Biochemist: How does a nanobody grip a site that mixes polar loops with aromatic and aliphatic side chains? The target is an FHA domain-containing protein from Geodermatophilaceae.

Target: MDQLTGVLVRGRRPPLGLVVLDTGSTFVLDDDYLLGRDPENDPEVREGRLRPLRLDDNSGTMSRAHLEIRLQGWDVAVVDRGSANGTYVAAPGQQGWSAVVPQQPFVLGAGTQVGIGRRTFTFESPHGRL

Starting nanobody: QVQLVESGGGVVQAGGSLRLSCAASGSIGRILTMAWYRQAPGNVRRLVAAINTAYGYPNYEDSVRGRFTISRDNAENTVSLQMNSLKPEDTAIYYCNVLLLRGSIFDLYDSWGQGTQVTVSS

Modelled complex:
Amino acid sequence: MDQLTGVLVRGRRPPLGLVVLDTGSTFVLDDDYLLGRDPENDPEVREGRLRPLRLDDNSGTMSRAHLEIRLQGWDVAVVDRGSANGTYVAAPGQQGWSAVVPQQPFVLGAGTQVGIGRRTFTFESPHGRL
Amino acid sequence: QVQLVESGGGVVQAGGSLRLSCAASGSIGRILTMAWYRQAPGNVRRLVAAINTAYGYPNYEDSVRGRFTISRDNAENTVSLQMNSLKPEDTAIYYCNVLLLRGSIFDLYDSWGQGTQVTVSS
């Protein structure tokens, strides 16, 4: 049985925020996710370590298993899985887009936009634009 | 506008090697990825290899992994594909592709070369 002493357990804590997709759909960040064009057959998903979030991308510029969203303590981080076209971020007010380092966690600040393939999402937090 | 010029295609016997090269010129915006695709007769164009411009991170189709190597040269506007241990199923038109980011909105553009024929005879 998990305990809250010094360690947060998913579903027993305030949400870390929302993912707001470019389509307007929203997801509460309550678990670790694998985003991509076809993430369901990834070993981490099949073994239950990541929940799949399929994003439609008719252009094919998004990789099948493109980006992880990981809950790390109180932080929300993204990890590019070595995608063909990369993962890009823009903080609120930022001019242009910065590439994240593949396979390295990048902690999202509230309001950060994330671009993968021809899709984007924004991270929103309880202290930001929620 | 980006113009892409491929070179290095041709006819080779199975087991042989070819090196494809692609030079990008013109109004080169922010290139995110340089890539090679191929299209065999009656099939769709499929990714062969891609390389990220920020960190030089290569990606390969499974059927070419270990045989093909994608690289960028020092000029950063030329991408090459070294193709070793060629097989008849590698026969295709090979296309250079760049993926560009334009403007402050996340909007991606493709630019394509004219294609270069690679034929691998048994």

Structural biologist: It must cover nonpolar surface while replacing the hydrogen bonds that polar groups make with water. All structures and binding outcomes here are computed, not measured. Numbering is sequential along each chain, without an antibody scheme.

Biochemist: What does L108F+Y109W do in CDR3?

Structural biologist: It is predicted to be deleterious. Originally, Leu108 rests against the target's Gly117 and Arg118, its backbone hydrogen-bonding to that arginine, which Tyr109 grazes. The variant has no reliable pose, so crowding by the larger rings is only a guess.

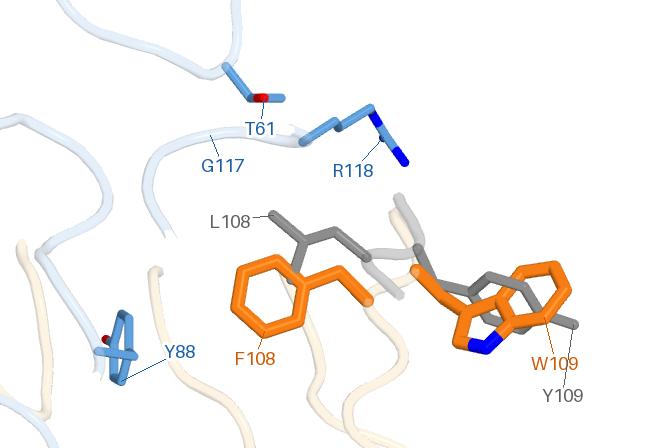
L108F+Y109W overlaid on the earlier pose near target Gly117 and Arg118, with old side chains gray, new ones orange and target residues blue. Only one of the repeated predictions is pictured each time, with dashes for its possible hydrogen bonds; the text counts only contacts that most of the models share.

Biochemist: And N52Q, in CDR2?

Structural biologist: The calculation strongly favors it, making it the running best. Asn52 only brushes the target's Asn85, Gly86 and Tyr88. Gln52, one methylene longer, hydrogen-bonds to the target's Ser83 backbone and lies against Asn85. That reach seems to outweigh losses elsewhere: binder Leu108 loses its packing, and binder Thr33 trades a hydrogen bond to the Ala84 backbone for packing against Asn85.

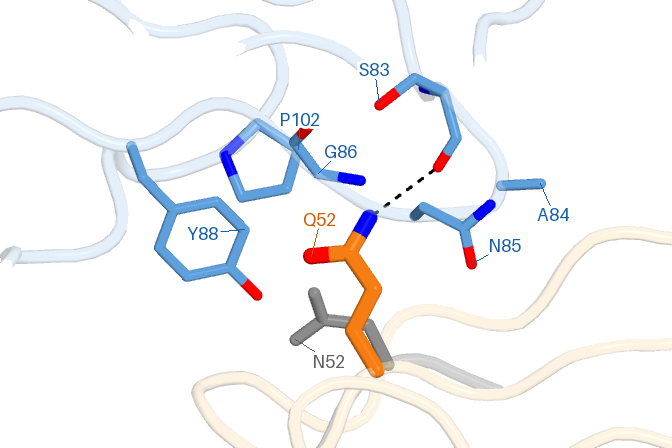
N52Q with target Ser83, Asn85 and Gly86.

Biochemist: What about T33V, in CDR1?

Structural biologist: It is disfavored. Valine has threonine's shape and still touches the target's Asn85, but cannot hydrogen-bond to it, so the hydroxyl probably matters. Binder Tyr55 also loses contact with target Pro102.

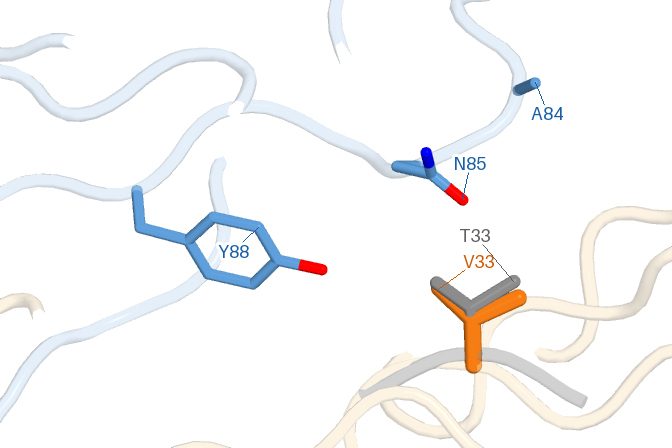
T33V with target Ala84 and Asn85.

Biochemist: And next door, L32Y?

Structural biologist: That is predicted to be strongly deleterious. Leu32 sits against the target's Tyr88, whereas the variant cannot be placed with confidence. Leucine's particular size and shape may suit that ring.

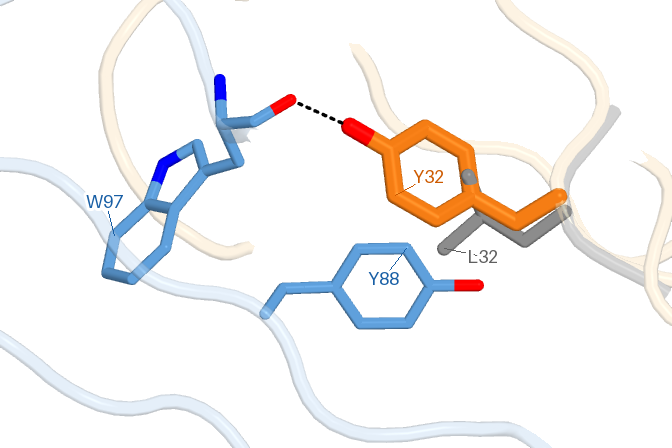
L32Y with target Tyr88 and Trp97.

Biochemist: How does L32V+A54Y+Y55F+N59I fare?

Structural biologist: The calculation strongly disfavors it. Val32 still meets the target's Tyr88, and Tyr54 adds packing there and on Ala99. But Phe55 and Ile59, in CDR2, lack the polar groups that bonded to the target backbone at Ala99 and Gly82, and binder Arg30 loses its bond to the Trp97 backbone. Extra packing may not repay those losses, though no single mutation can be blamed.

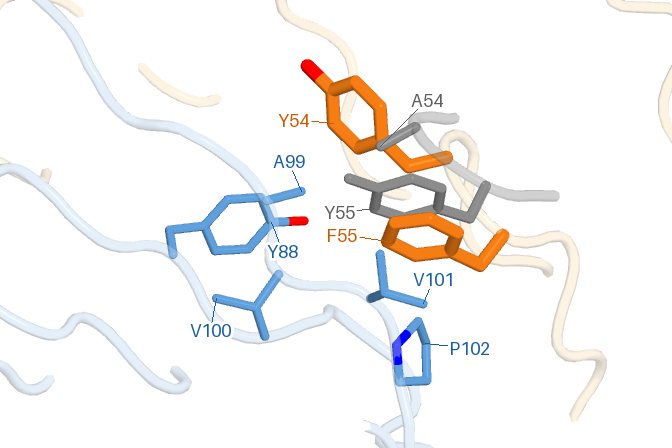
Y55F+A54Y with target Tyr88, Ala99 and Pro102.

Biochemist: What happens with Y55E?

Structural biologist: It is predicted to be highly deleterious. Tyr55 lies along the target's Ala99, Val100, Val101 and Pro102 and hydrogen-bonds to the Ala99 backbone. No dependable pose emerges for glutamate, whose charge presumably suits this nonpolar stretch poorly.

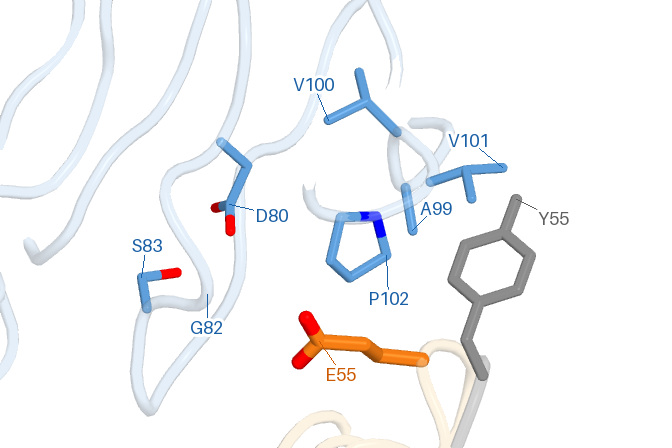
Y55E overlaid on the earlier pose, with target Ala99 through Pro102.

Biochemist: And T53V+I105E?

Structural biologist: The pair is predicted to be beneficial and joins the running best. Position 53, in CDR2, makes no lasting target contact either way, and position 105, in CDR3, only skims the target's Trp97 before and after. The contacts don't explain the gain.

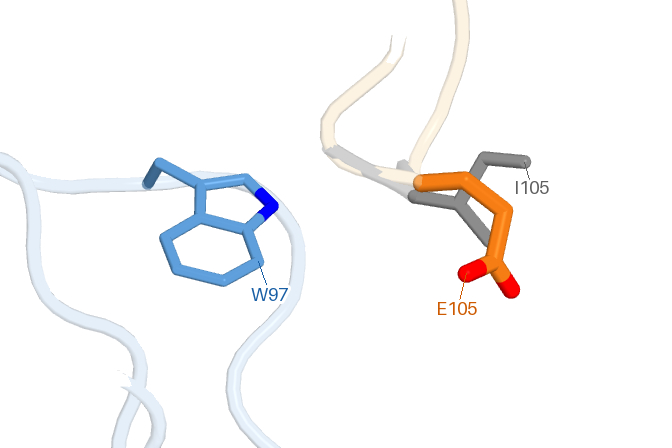
I105E with target Trp97.

Biochemist: What of L32F+Q52R?

Structural biologist: It is strongly disfavored, and no trustworthy pose results. It replaces both the leucine against target Tyr88 and the glutamine bonded to the target's Ser83 backbone. Either larger side chain might fit badly.

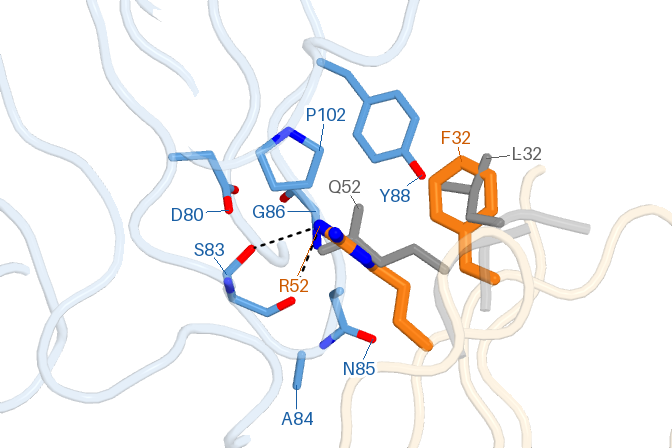
Q52R+L32F with target Ser83, Asn85 and Tyr88.

Biochemist: How about Q52K+A54V+Y57F+Y109K?

Structural biologist: The predicted effect is strongly deleterious. Ala54 and Tyr109 hardly touch the target, but Gln52 hydrogen-bonds to its Ser83 backbone and Tyr57 to its Gln103. Removing that amide and hydroxyl could be costly, though the variant's placement is too uncertain to tell.

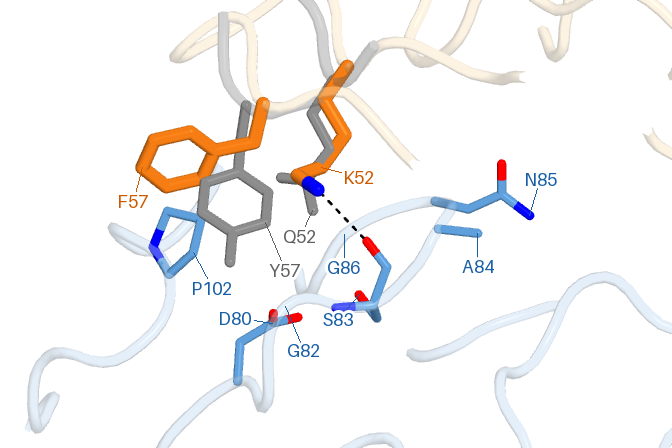
Q52K+Y57F with target Gly82, Ser83 and Pro102.

Biochemist: And G56D+N59T+R102L+Y109E?

Structural biologist: The calculation favors this set, and it is carried forward. Thr59 keeps the contact with target Ala84 but gives up asparagine's bond to the Gly82 backbone. Binder positions 56 and 102 have no persistent contacts, and 109 still just grazes target Arg118. Added negative charge might suit that arginine, but the contacts offer no clear cause.

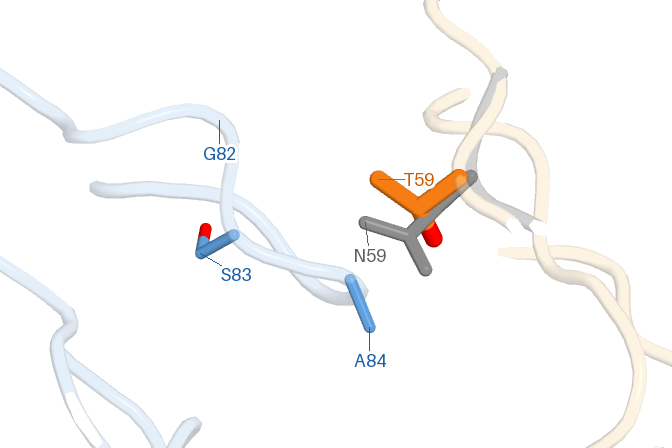
N59T with target Gly82, Ser83 and Ala84.

Biochemist: What does L101I+S104W do in CDR3?

Structural biologist: It is predicted to be neutral, so the running best stands. Ile101 meets the target's Trp97 as leucine does. Trp104 keeps serine's hydrogen bond to Trp97, which uses the binder's backbone, and adds contact with target Gln95 without evident benefit.

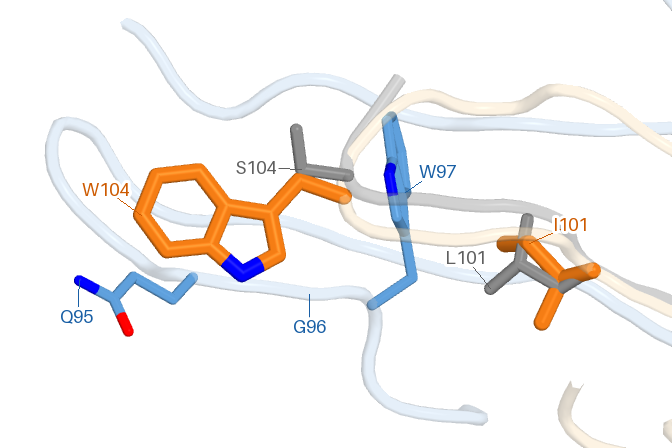
S104W+L101I with target Gln95 and Trp97.

Biochemist: And S104F?

Structural biologist: Also neutral in the calculation, and not kept. The backbone bond to target Trp97 persists and the ring reaches Gln95, suggesting that the side chain here matters little.

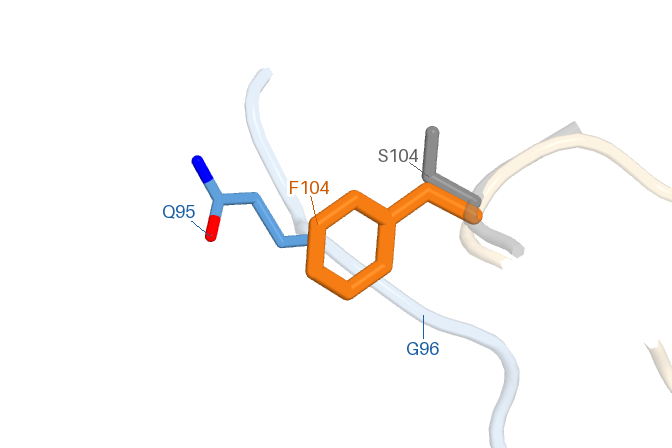
S104F with target Gln95 and Gly96.

Biochemist: How does L32P+Q52K+L99M+L101W come out?

Structural biologist: It is heavily disfavored. In the running best, these leucines cover the target's Tyr88, Thr61, Asn85 and Trp97, while Gln52 bonds to Ser83. The variant has no convincing pose. Proline could distort CDR1, and lysine cannot mimic an amide, but the trial doesn't separate the causes.

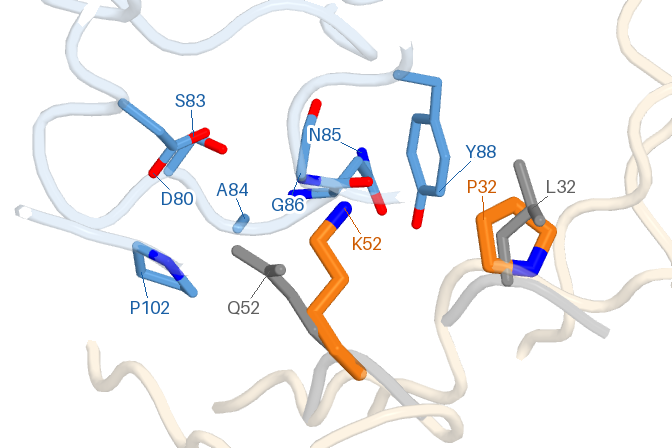
Q52K+L32P overlaid on the earlier pose, with target Ser83, Asn85 and Tyr88.

Biochemist: What about restoring starting residues with Q52N+T59N?

Structural biologist: That is predicted to be deleterious. Asn59 regains its bond to the target's Gly82 backbone, but Asn52 loses the Ser83 bond and only skims that loop. Given the result for N52Q alone, the shortened amide is the likelier cause.

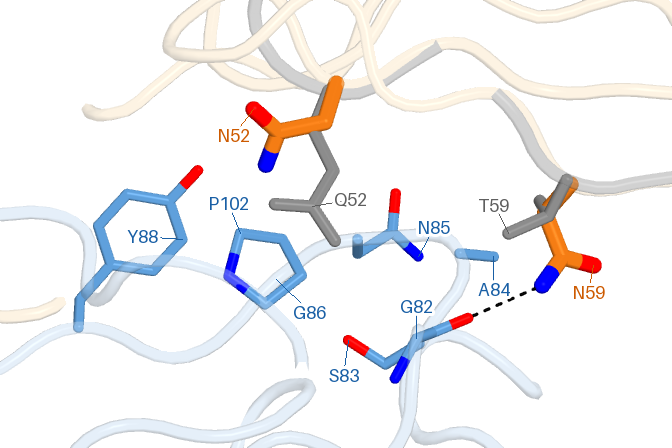
Q52N+T59N with target Gly82, Ser83 and Asn85.

Biochemist: And L101I alone?

Structural biologist: The calculation finds it neutral, and leucine stays. Both isomers lie against the target's Trp97, which apparently accepts either branching pattern.

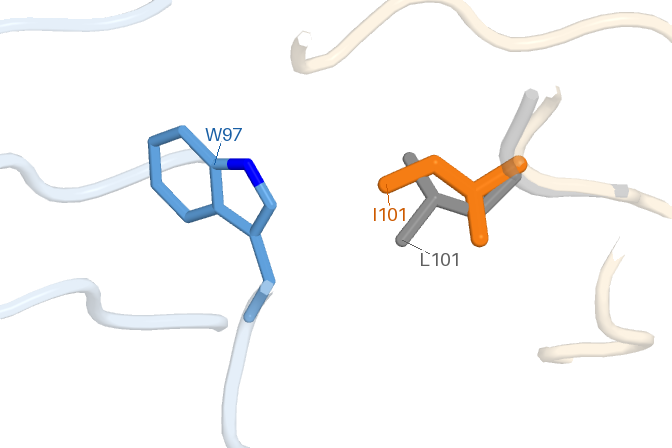
L101I with target Trp97.

Biochemist: Which design is best overall?

Structural biologist: The one carrying N52Q+T53V+G56D+N59T+R102L+I105E+Y109E. It is strongly favored over the start, and its interface is predicted with confidence.

Its sequence: QVQLVESGGGVVQAGGSLRLSCAASGSIGRILTMAWYRQAPGNVRRLVAAIQVAYDYPTYEDSVRGRFTISRDNAENTVSLQMNSLKPEDTAIYYCNVLLLLGSEFDLEDSWGQGTQVTVSS

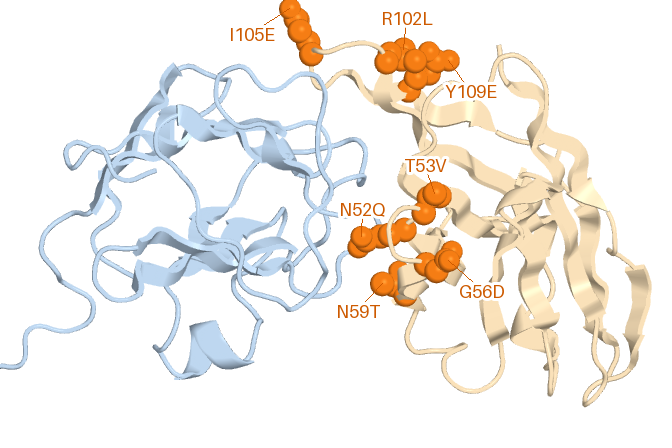
The final complex, with the target pale blue, the binder pale orange and side chains that differ from the start as orange spheres.

Biochemist: So what does this target want from a binder?

Structural biologist: The predictions favor neutral hydrogen-bonding side chains against its Ser83 to Gly86 loop: glutamine at binder position 52, long enough to reach the backbone, and threonine at 33 for Asn85. On its nonpolar surfaces they favor leucine at 32 against Tyr88, tyrosine at 55 along Ala99 to Pro102, and leucine or isoleucine at 101 against Trp97.

The modelled interface also uses binder Tyr57 at target Gln103, Phe106 against target Tyr88 and Trp97, and Asp110 in a salt bridge with target Arg118, though no trial isolates these.

The predictions argue against tyrosine at 32, valine at 33 and glutamate at 55. Less certainly, because the mutations come in groups, they disfavor positive charge at 52 and added bulk at 108 and 109. An aromatic ring at 104 adds contact but no predicted benefit.